# Reading mutations in a minibinder against a DUF2493 protein

The target is a DUF2493 domain-containing protein from Actinomycetes.

Target sequence: MSDFRRVLVTGSRTWDDEERVAGALLEVRDDALRDGAGGIVVVHGARPEGPDAQASGWCAANGVPVEAHPADRETFGHEAEHVRDQRMVSAGADLCLVFAGPCTSVRCRRPKPHTSHDANACAALASEAGIPVRRWTA

Starting binder sequence: QSPEIWNKLSPADQRVVTVMSKLREQFLEVVRQELIAEGVSPEEAEAKSIDDYSDDDFNDYVEDVKEQ

Modelled complex:
């Protein structure tokens, strides 16, 4: 077991419930400390809004380290976020927290309401890598 | 991107770019055919690009393809 538990945070850019993000991170940090770890490192995609930004704010306020994985649009163009998500998941995490808002796609033919497909992409990669996933919905 | 940048990417990065780029081309073709079927002129449908659609639109298509 590492000294610090790695917690991957992802979700919809439109997620706006900061208190739920903070509450989830508090719970996970408390669990990690109870289990004998030194704390947590929050891993996220460095988006300027949504759970990434909210988690960074919480980490700054609570002295928790952040491992940020920004997307490289200059190099990868439209594929930058998918490349970043795969790299981020491949770097490893002990747990993934997904904050999924509702789908806003006008083309989607799935029954509504359902969760944002943007939020599901990174979570699917984490699940395929064997990382436990916990999900919050709006 | 340039051949020099491409050749320096890891095989994993190259695979992601290749797979997702192909899916984006397929997505655009599906959308163009849907527009034509709805009465949009072929010229207008052909002018659509990736920038005309959200990430949620594309990711929905990707999920649909995986479920088949």

All structures and outcomes here are computed predictions, and none has been tested by experiment.

## 1. Y53F

Problem: Is the binder mutation Y53F predicted to be enhancing, neutral or detrimental for affinity?

Solution: Neutral, so the starting design remains the current lead. Both aromatic rings at this loop position rest against target R107, which suggests that the tyrosine hydroxyl adds little.

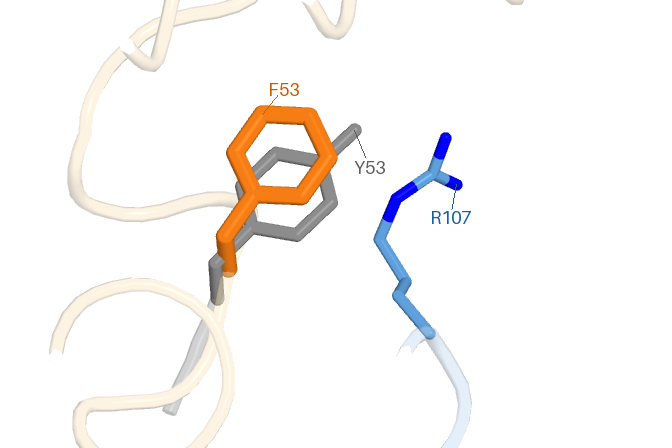
Binder Y53F beside target R107, with the old side chain gray, the new one orange and the target blue. Here and below, any dashes link polar atoms that lie close in one sampled model; only those that persist from model to model count as bonds in the text.

## 2. N59Y and D60A

Problem: Would N59Y with D60A hurt the binder's grip on the target?

Solution: No, the predicted grip improves, and this candidate becomes the current lead. In binder helix 4, Y59 keeps the asparagine's hydrogen bond to target H82 and extends its packing from target H117 to D118 and A121. Binder A60 still touches target H117, but gives up the aspartate's hydrogen bond to it, along with a salt bridge to target R110 and contact with C108. Broader packing or less crowding of acidic side chains might outweigh those losses, but neither mutation is tested alone.

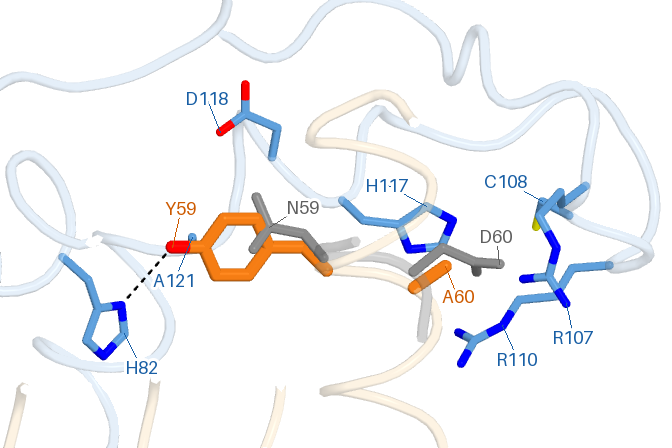
Binder N59Y and D60A with target H82, C108, R110, H117, D118 and A121.

## 3. Q1M, D55S, D56E and Y59N

Problem: How does a candidate with Q1M, D55S, D56E and Y59N stack up against the current lead?

Solution: Ahead on predicted binding, and all four mutations carry forward. At the binder's N-terminus, M1 lies against target F76, whereas glutamine contacted target E74 and T75.

In helix 4, binder S55 trades a salt bridge with target R13 for hydrogen bonds to R13 and D118, removing a negative charge near the latter. The longer binder E56 keeps hydrogen bonds to the target backbone at T104, H117 and D118 and adds packing against the last two. Restored binder N59 hydrogen-bonds to both target H82 and D118. Any of these changes could contribute.

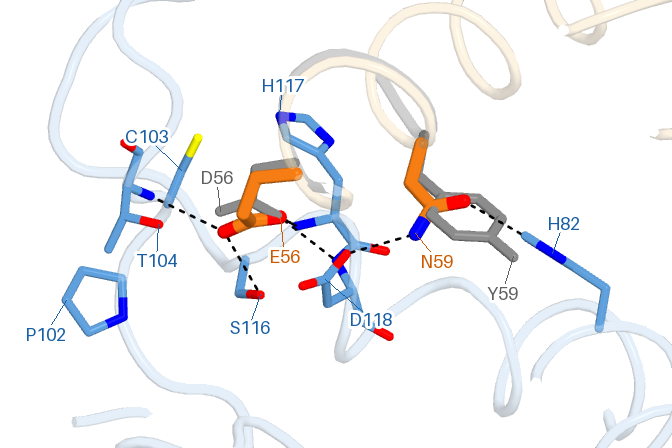
Binder D56E and Y59N with target H82, T104, S116, H117 and D118.

## 4. L9F and S55T

Problem: Is the effect of L9F with S55T on predicted affinity positive, negative or null?

Solution: Negative, so both are dropped. In a binder loop, F9 reaches target T75 as well as F76, while binder T55 preserves the hydrogen bonds to target R13 and D118. Elsewhere, binder D51 loses its hydrogen bond to target H78, but the contacts offer no clear explanation.

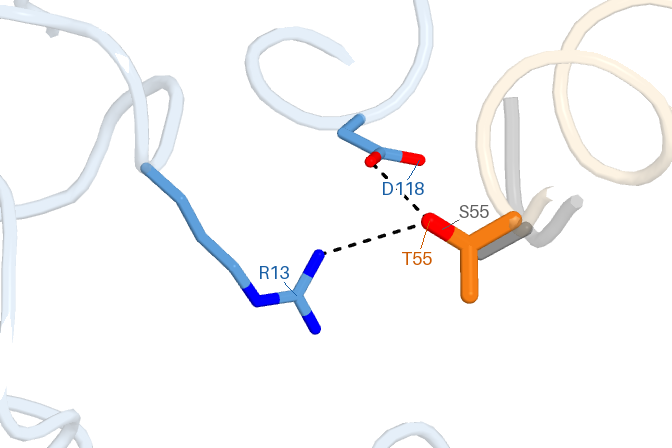
Binder S55T with target R13 and D118.

## 5. M20W

Problem: Weaker or stronger: the binder with M20W?

Solution: Neither, by prediction, and methionine stays. Both side chains reach from binder helix 2 to target H82. The larger ring finds no new partner, and a few other contacts disappear, including the hydrogen bond from binder N59 to target H82, at no evident cost.

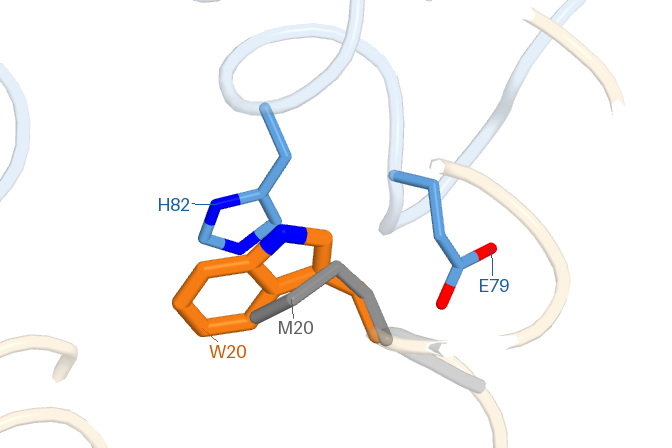
Binder M20W with target E79 and H82.

## 6. S2N and E56D

Problem: Is S2N with E56D enhancing, neutral or detrimental for modelled affinity?

Solution: Detrimental, and the current lead stands. Binder position 2 makes no lasting target contact in either form. Binder D56 retains the glutamate's hydrogen bonds but stops packing against target D118. The shorter acid may fit this site less well, although an effect of S2N cannot be excluded.

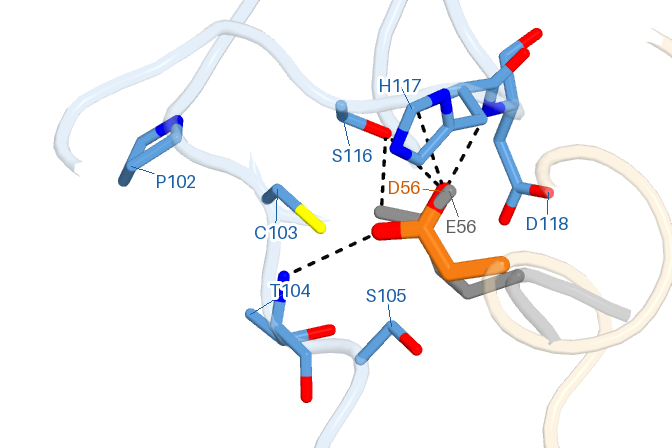
Binder E56D with target T104, S105, S116, H117 and D118.

## 7. N59V

Problem: Would N59V loosen the binder's hold on the target?

Solution: Yes, predicted binding is far weaker, so asparagine stays. Valine still touches target H117, but its side chain cannot hydrogen-bond to target H82 or D118. Other helix 4 contacts also go, including those from binder E63 to target N120 and binder K66 to target E128. The site appears to need a hydrogen-bonding group, which both asparagine and tyrosine supply.

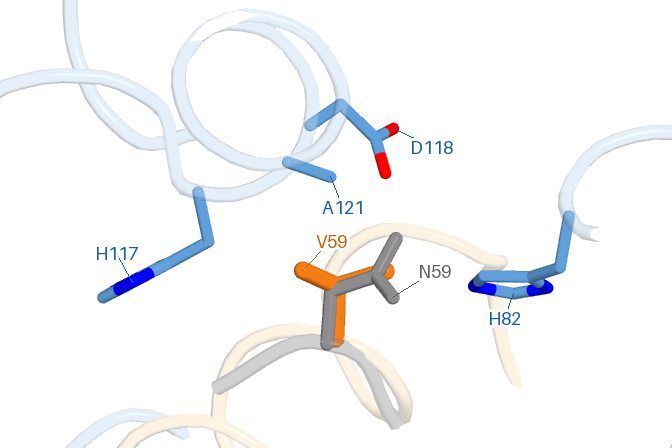
Binder N59V with target H82, H117, D118 and A121.

## 8. V17M

Problem: How does V17M compare with the current lead on predicted binding?

Solution: Roughly level, and it is not kept. From binder helix 2, valine touches target F76, while methionine also reaches E79 and V83. The cost of ordering a flexible side chain may cancel the benefit of that extra contact.

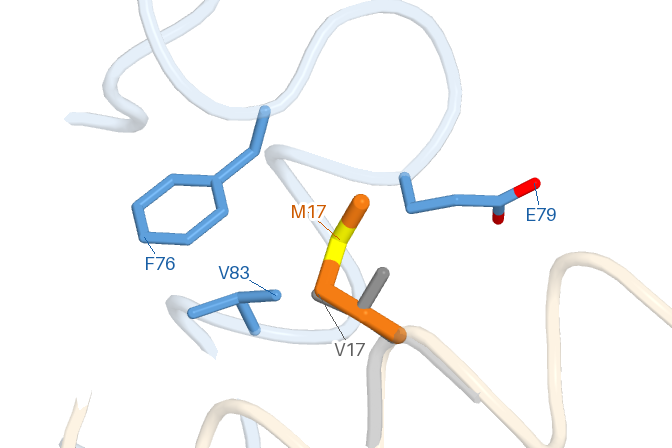
Binder V17M with target F76, E79 and V83.

## 9. L9M

Problem: Is the computed effect of L9M on affinity positive, negative or null?

Solution: Null, so leucine stays. Either hydrophobic side chain covers target F76. Binder D13 gains contact with that ring and target V83, while binder M1 leaves the ring, so the packing seems mostly to be redistributed.

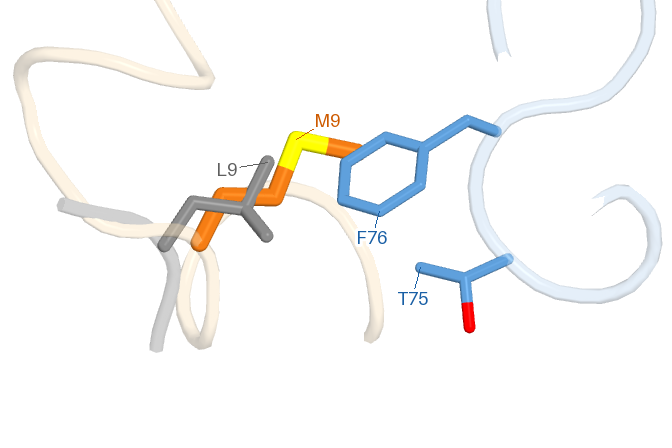
Binder L9M with target T75 and F76.

## 10. I5S and V31W

Problem: Weaker or stronger: predicted binding with I5S and V31W?

Solution: Neither, and the current lead is unchanged. In binder helix 1, I5S removes a glancing contact with target T75. In helix 2, binder W31 settles against target R107, which valine only brushed, but binder E34 loses its salt bridge to that arginine. Gains and losses may offset each other.

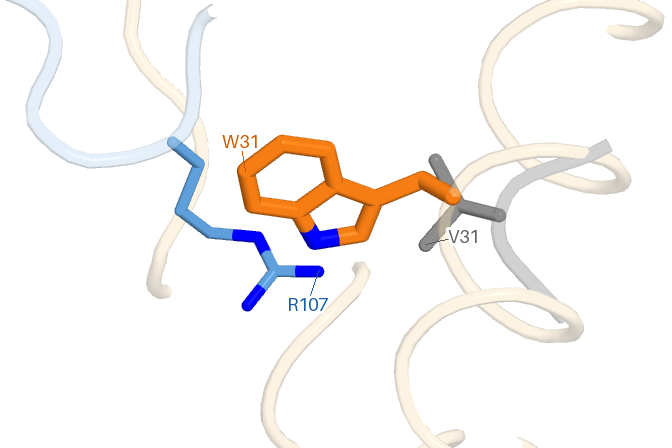
Binder V31W with target R107.

## 11. E56D, D57E, N59D and E63D

Problem: Taken together, are E56D, D57E, N59D and E63D enhancing, neutral or detrimental?

Solution: Detrimental to predicted affinity, so none is kept. Each looks conservative, yet each costs helix 4 contacts. Binder D56 keeps only its hydrogen bond to the target D118 backbone, binder E57 loses target S105, and binder D63 loses the salt bridge to target R110. Binder D59, lacking an amide donor, no longer bonds to target D118. Reach and donor placement probably matter alongside charge.

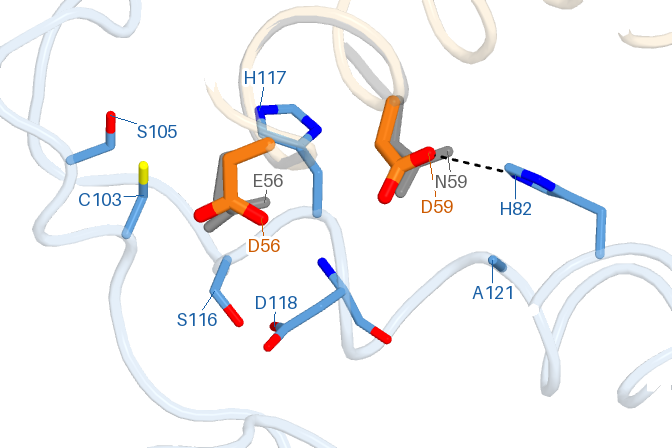
Binder E56D and N59D with target H82, S105, S116, H117 and D118.

## 12. V16Y and D64Q

Problem: Would V16Y with D64Q hurt the binder's grip?

Solution: Yes, the modelled grip is much weaker, and both are dropped. In helix 2, binder Y16 meets target H82, V83 and Q86, just as valine does. In helix 4, D64Q removes a salt bridge to target R110. The added bulk, the lost charge or both could be responsible.

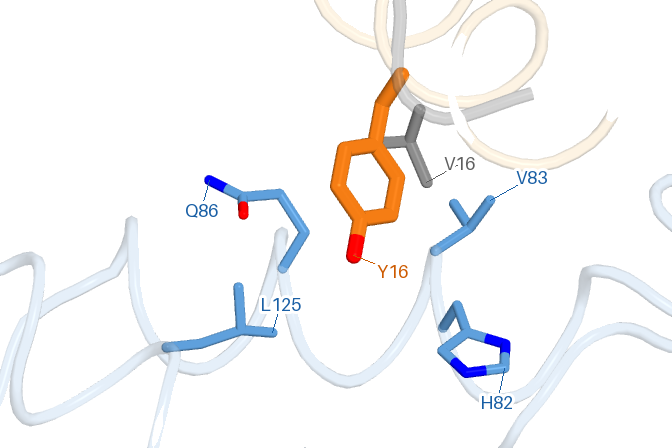
Binder V16Y with target H82, V83, Q86 and L125.

## 13. E56D and E63K

Problem: How does E56D with E63K stack up against the current lead?

Solution: Far behind on predicted binding, so neither carries forward. Binder E63 pairs with target R110 and hydrogen-bonds to target H117 and N120. Lysine loses these bonds and puts a positive charge beside the arginine, while binder D56 packs less broadly than glutamate. The drop exceeds that of candidate 6, which also has E56D, suggesting an added cost from the charge reversal.

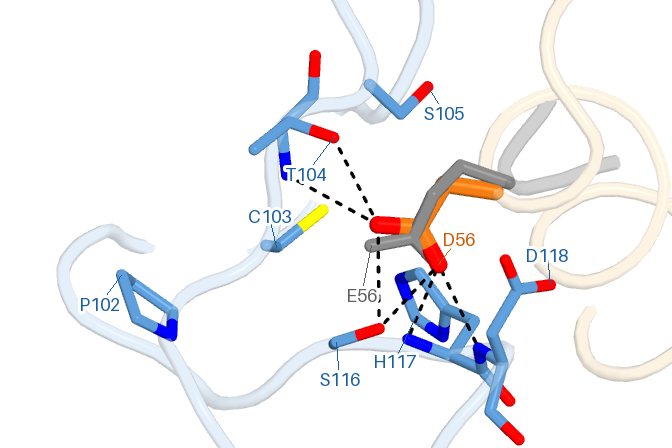
Binder E56D with target C103, T104, S105, S116, H117 and D118.

## 14. V17Y

Problem: Is the effect of V17Y on predicted affinity positive, negative or null?

Solution: Positive, and this candidate becomes the current lead. Binder Y17 spans target F76 and E79. Other packing fills in too: binder M1 against target T75, binder D13 against target V83 and binder M20 against target E79. Since methionine also extends this position's reach but brings no gain, the rigid ring may be what suits the patch.

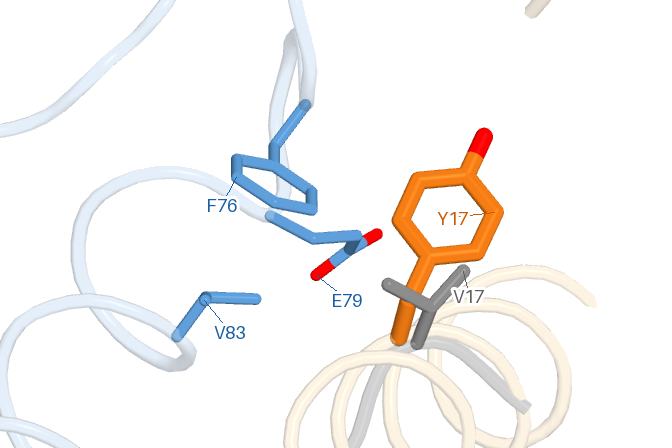
Binder V17Y with target F76, E79 and V83.

## 15. M1K, D13Y, M20L and E67Y

Problem: Weaker or stronger: the binder with M1K, D13Y, M20L and E67Y?

Solution: Far weaker in the prediction, and all four are dropped. The binder cannot be placed reliably, so its new contacts are unknown. The mutations remove the acids that pair with target R87 (binder D13) and R110 (binder E67), and replace the methionines covering target T75, F76, E79 and H82. Their separate effects are unresolved.

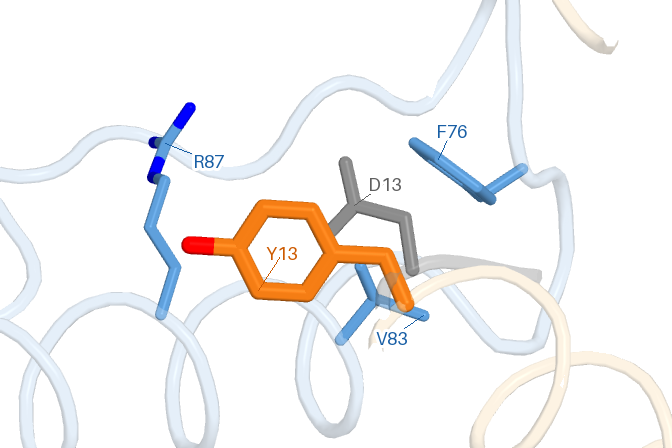
Binder D13Y with target F76, V83 and R87.

## 16. L9H and E63P

Problem: Is L9H with E63P enhancing, neutral or detrimental for computed affinity?

Solution: Severely detrimental, so the current lead stands. No dependable bound arrangement emerges. Histidine is more polar than the leucine that rests on target F76. Proline removes the side-chain bonds to target R110, H117 and N120 and may also distort binder helix 4.

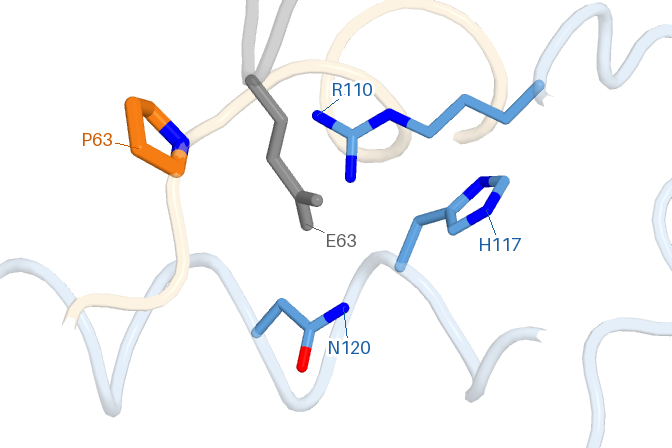
Binder E63P with target R110, H117 and N120.

## 17. Y17V, M20R, V31Q and E56H

Problem: Would Y17V, M20R, V31Q and E56H together weaken the binder's hold?

Solution: Yes, binding is expected to be much weaker, and none is kept. The complex is too uncertain to reveal new contacts. Y17V undoes an earlier gain, M20R puts a charge in a packing position, and V31Q alters a residue that only grazes target R107. E56H removes the carboxylate that bonds to the target backbone. No single mutation can be blamed.

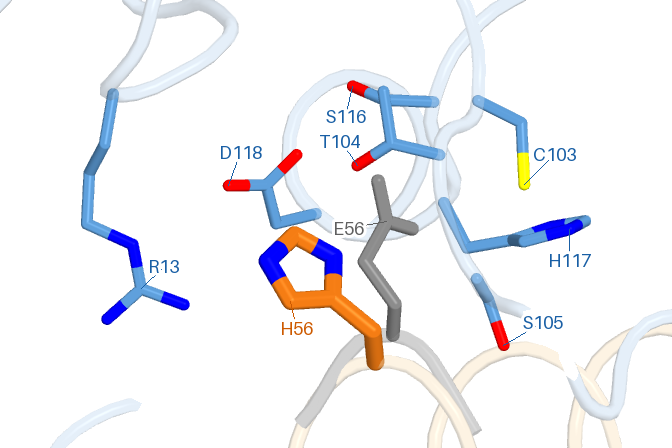
Binder E56H with target T104, S105, S116, H117 and D118.

## 18. M1Q

Problem: How does M1Q measure up to the current lead on predicted binding?

Solution: Behind it, so methionine stays. Binder M1 lies across target T75 and F76, whereas glutamine only skims T75. The links from binder E38 to target R109 and binder D51 to target H78 also disappear. This reversal isolates one mutation from candidate 3 and suggests that hydrophobic packing at the N-terminus helps.

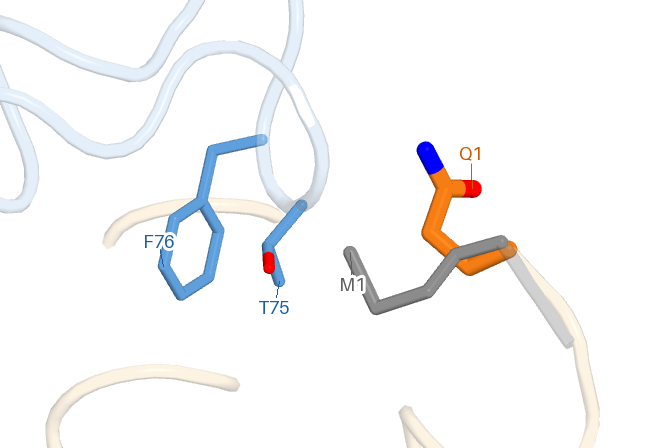
Binder M1Q with target T75 and F76.

## 19. L9P, E34Q, E63W and E67D

Problem: Is the combined effect of L9P, E34Q, E63W and E67D positive, negative or null?

Solution: Strongly negative for predicted affinity, and none carries forward. Binder P9 still touches target F76, but binder M1 leaves that patch. Binder Q34, in helix 2, loses the salt bridge to target R107. Binder W63 lies against target R110 and H117 without the glutamate's polar bonds, while binder D67 keeps its pairing with R110. Lost charge pairs and lost N-terminal packing may both contribute.

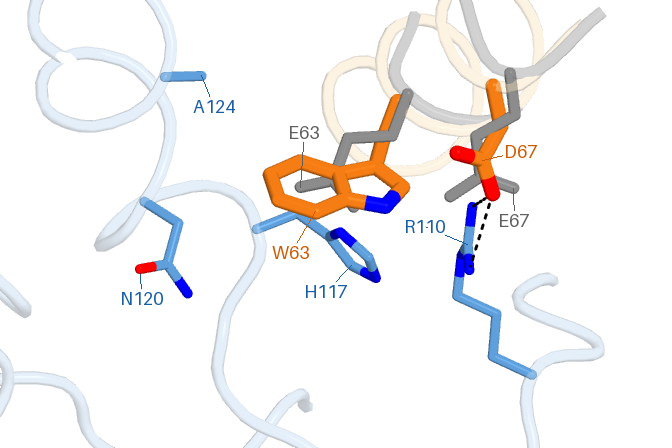
Binder E63W and E67D with target R110, H117, N120 and A124.

## What does this target want from a binder?

The best design is candidate 14, which is predicted to bind far better than the start and differs from it by Q1M, V17Y, D55S, D56E and D60A.

Final binder sequence: MSPEIWNKLSPADQRVYTVMSKLREQFLEVVRQELIAEGVSPEEAEAKSIDDYSSEDFNAYVEDVKEQ

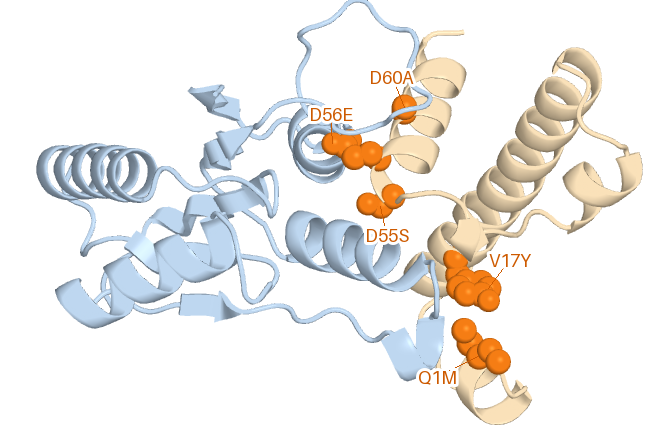
The final complex, with the target pale blue, the binder pale orange and side chains that differ from the start as orange spheres.

Around target F76, the predictions favor hydrophobic cover: methionine at binder position 1, leucine or methionine at 9, and tyrosine at 17. Single mutations support each choice. Nearby, the best design keeps a compact binder V16 and pairs binder D13 with target R87 and binder R24 with target E79, though none of these is tested alone.

Along binder helix 4, they favor precisely placed polar groups. Binder N59 has the clearest support as a hydrogen-bond partner for target H82 and D118. Combined mutations point to glutamate at binder position 56 for the target backbone, and to binder E63, D64 and E67 for target R110. Small residues at binder positions 55 and 60 accompany gains, without separate evidence for either.

The predictions argue against valine at binder position 59 and glutamine at 1. Every candidate that replaces binder E56 or E63 also falls behind, even with aspartate, although always alongside other mutations. Extra bulk at binder positions 20 and 31 brings no predicted gain in the candidates tried, so a larger side chain is not by itself a better one.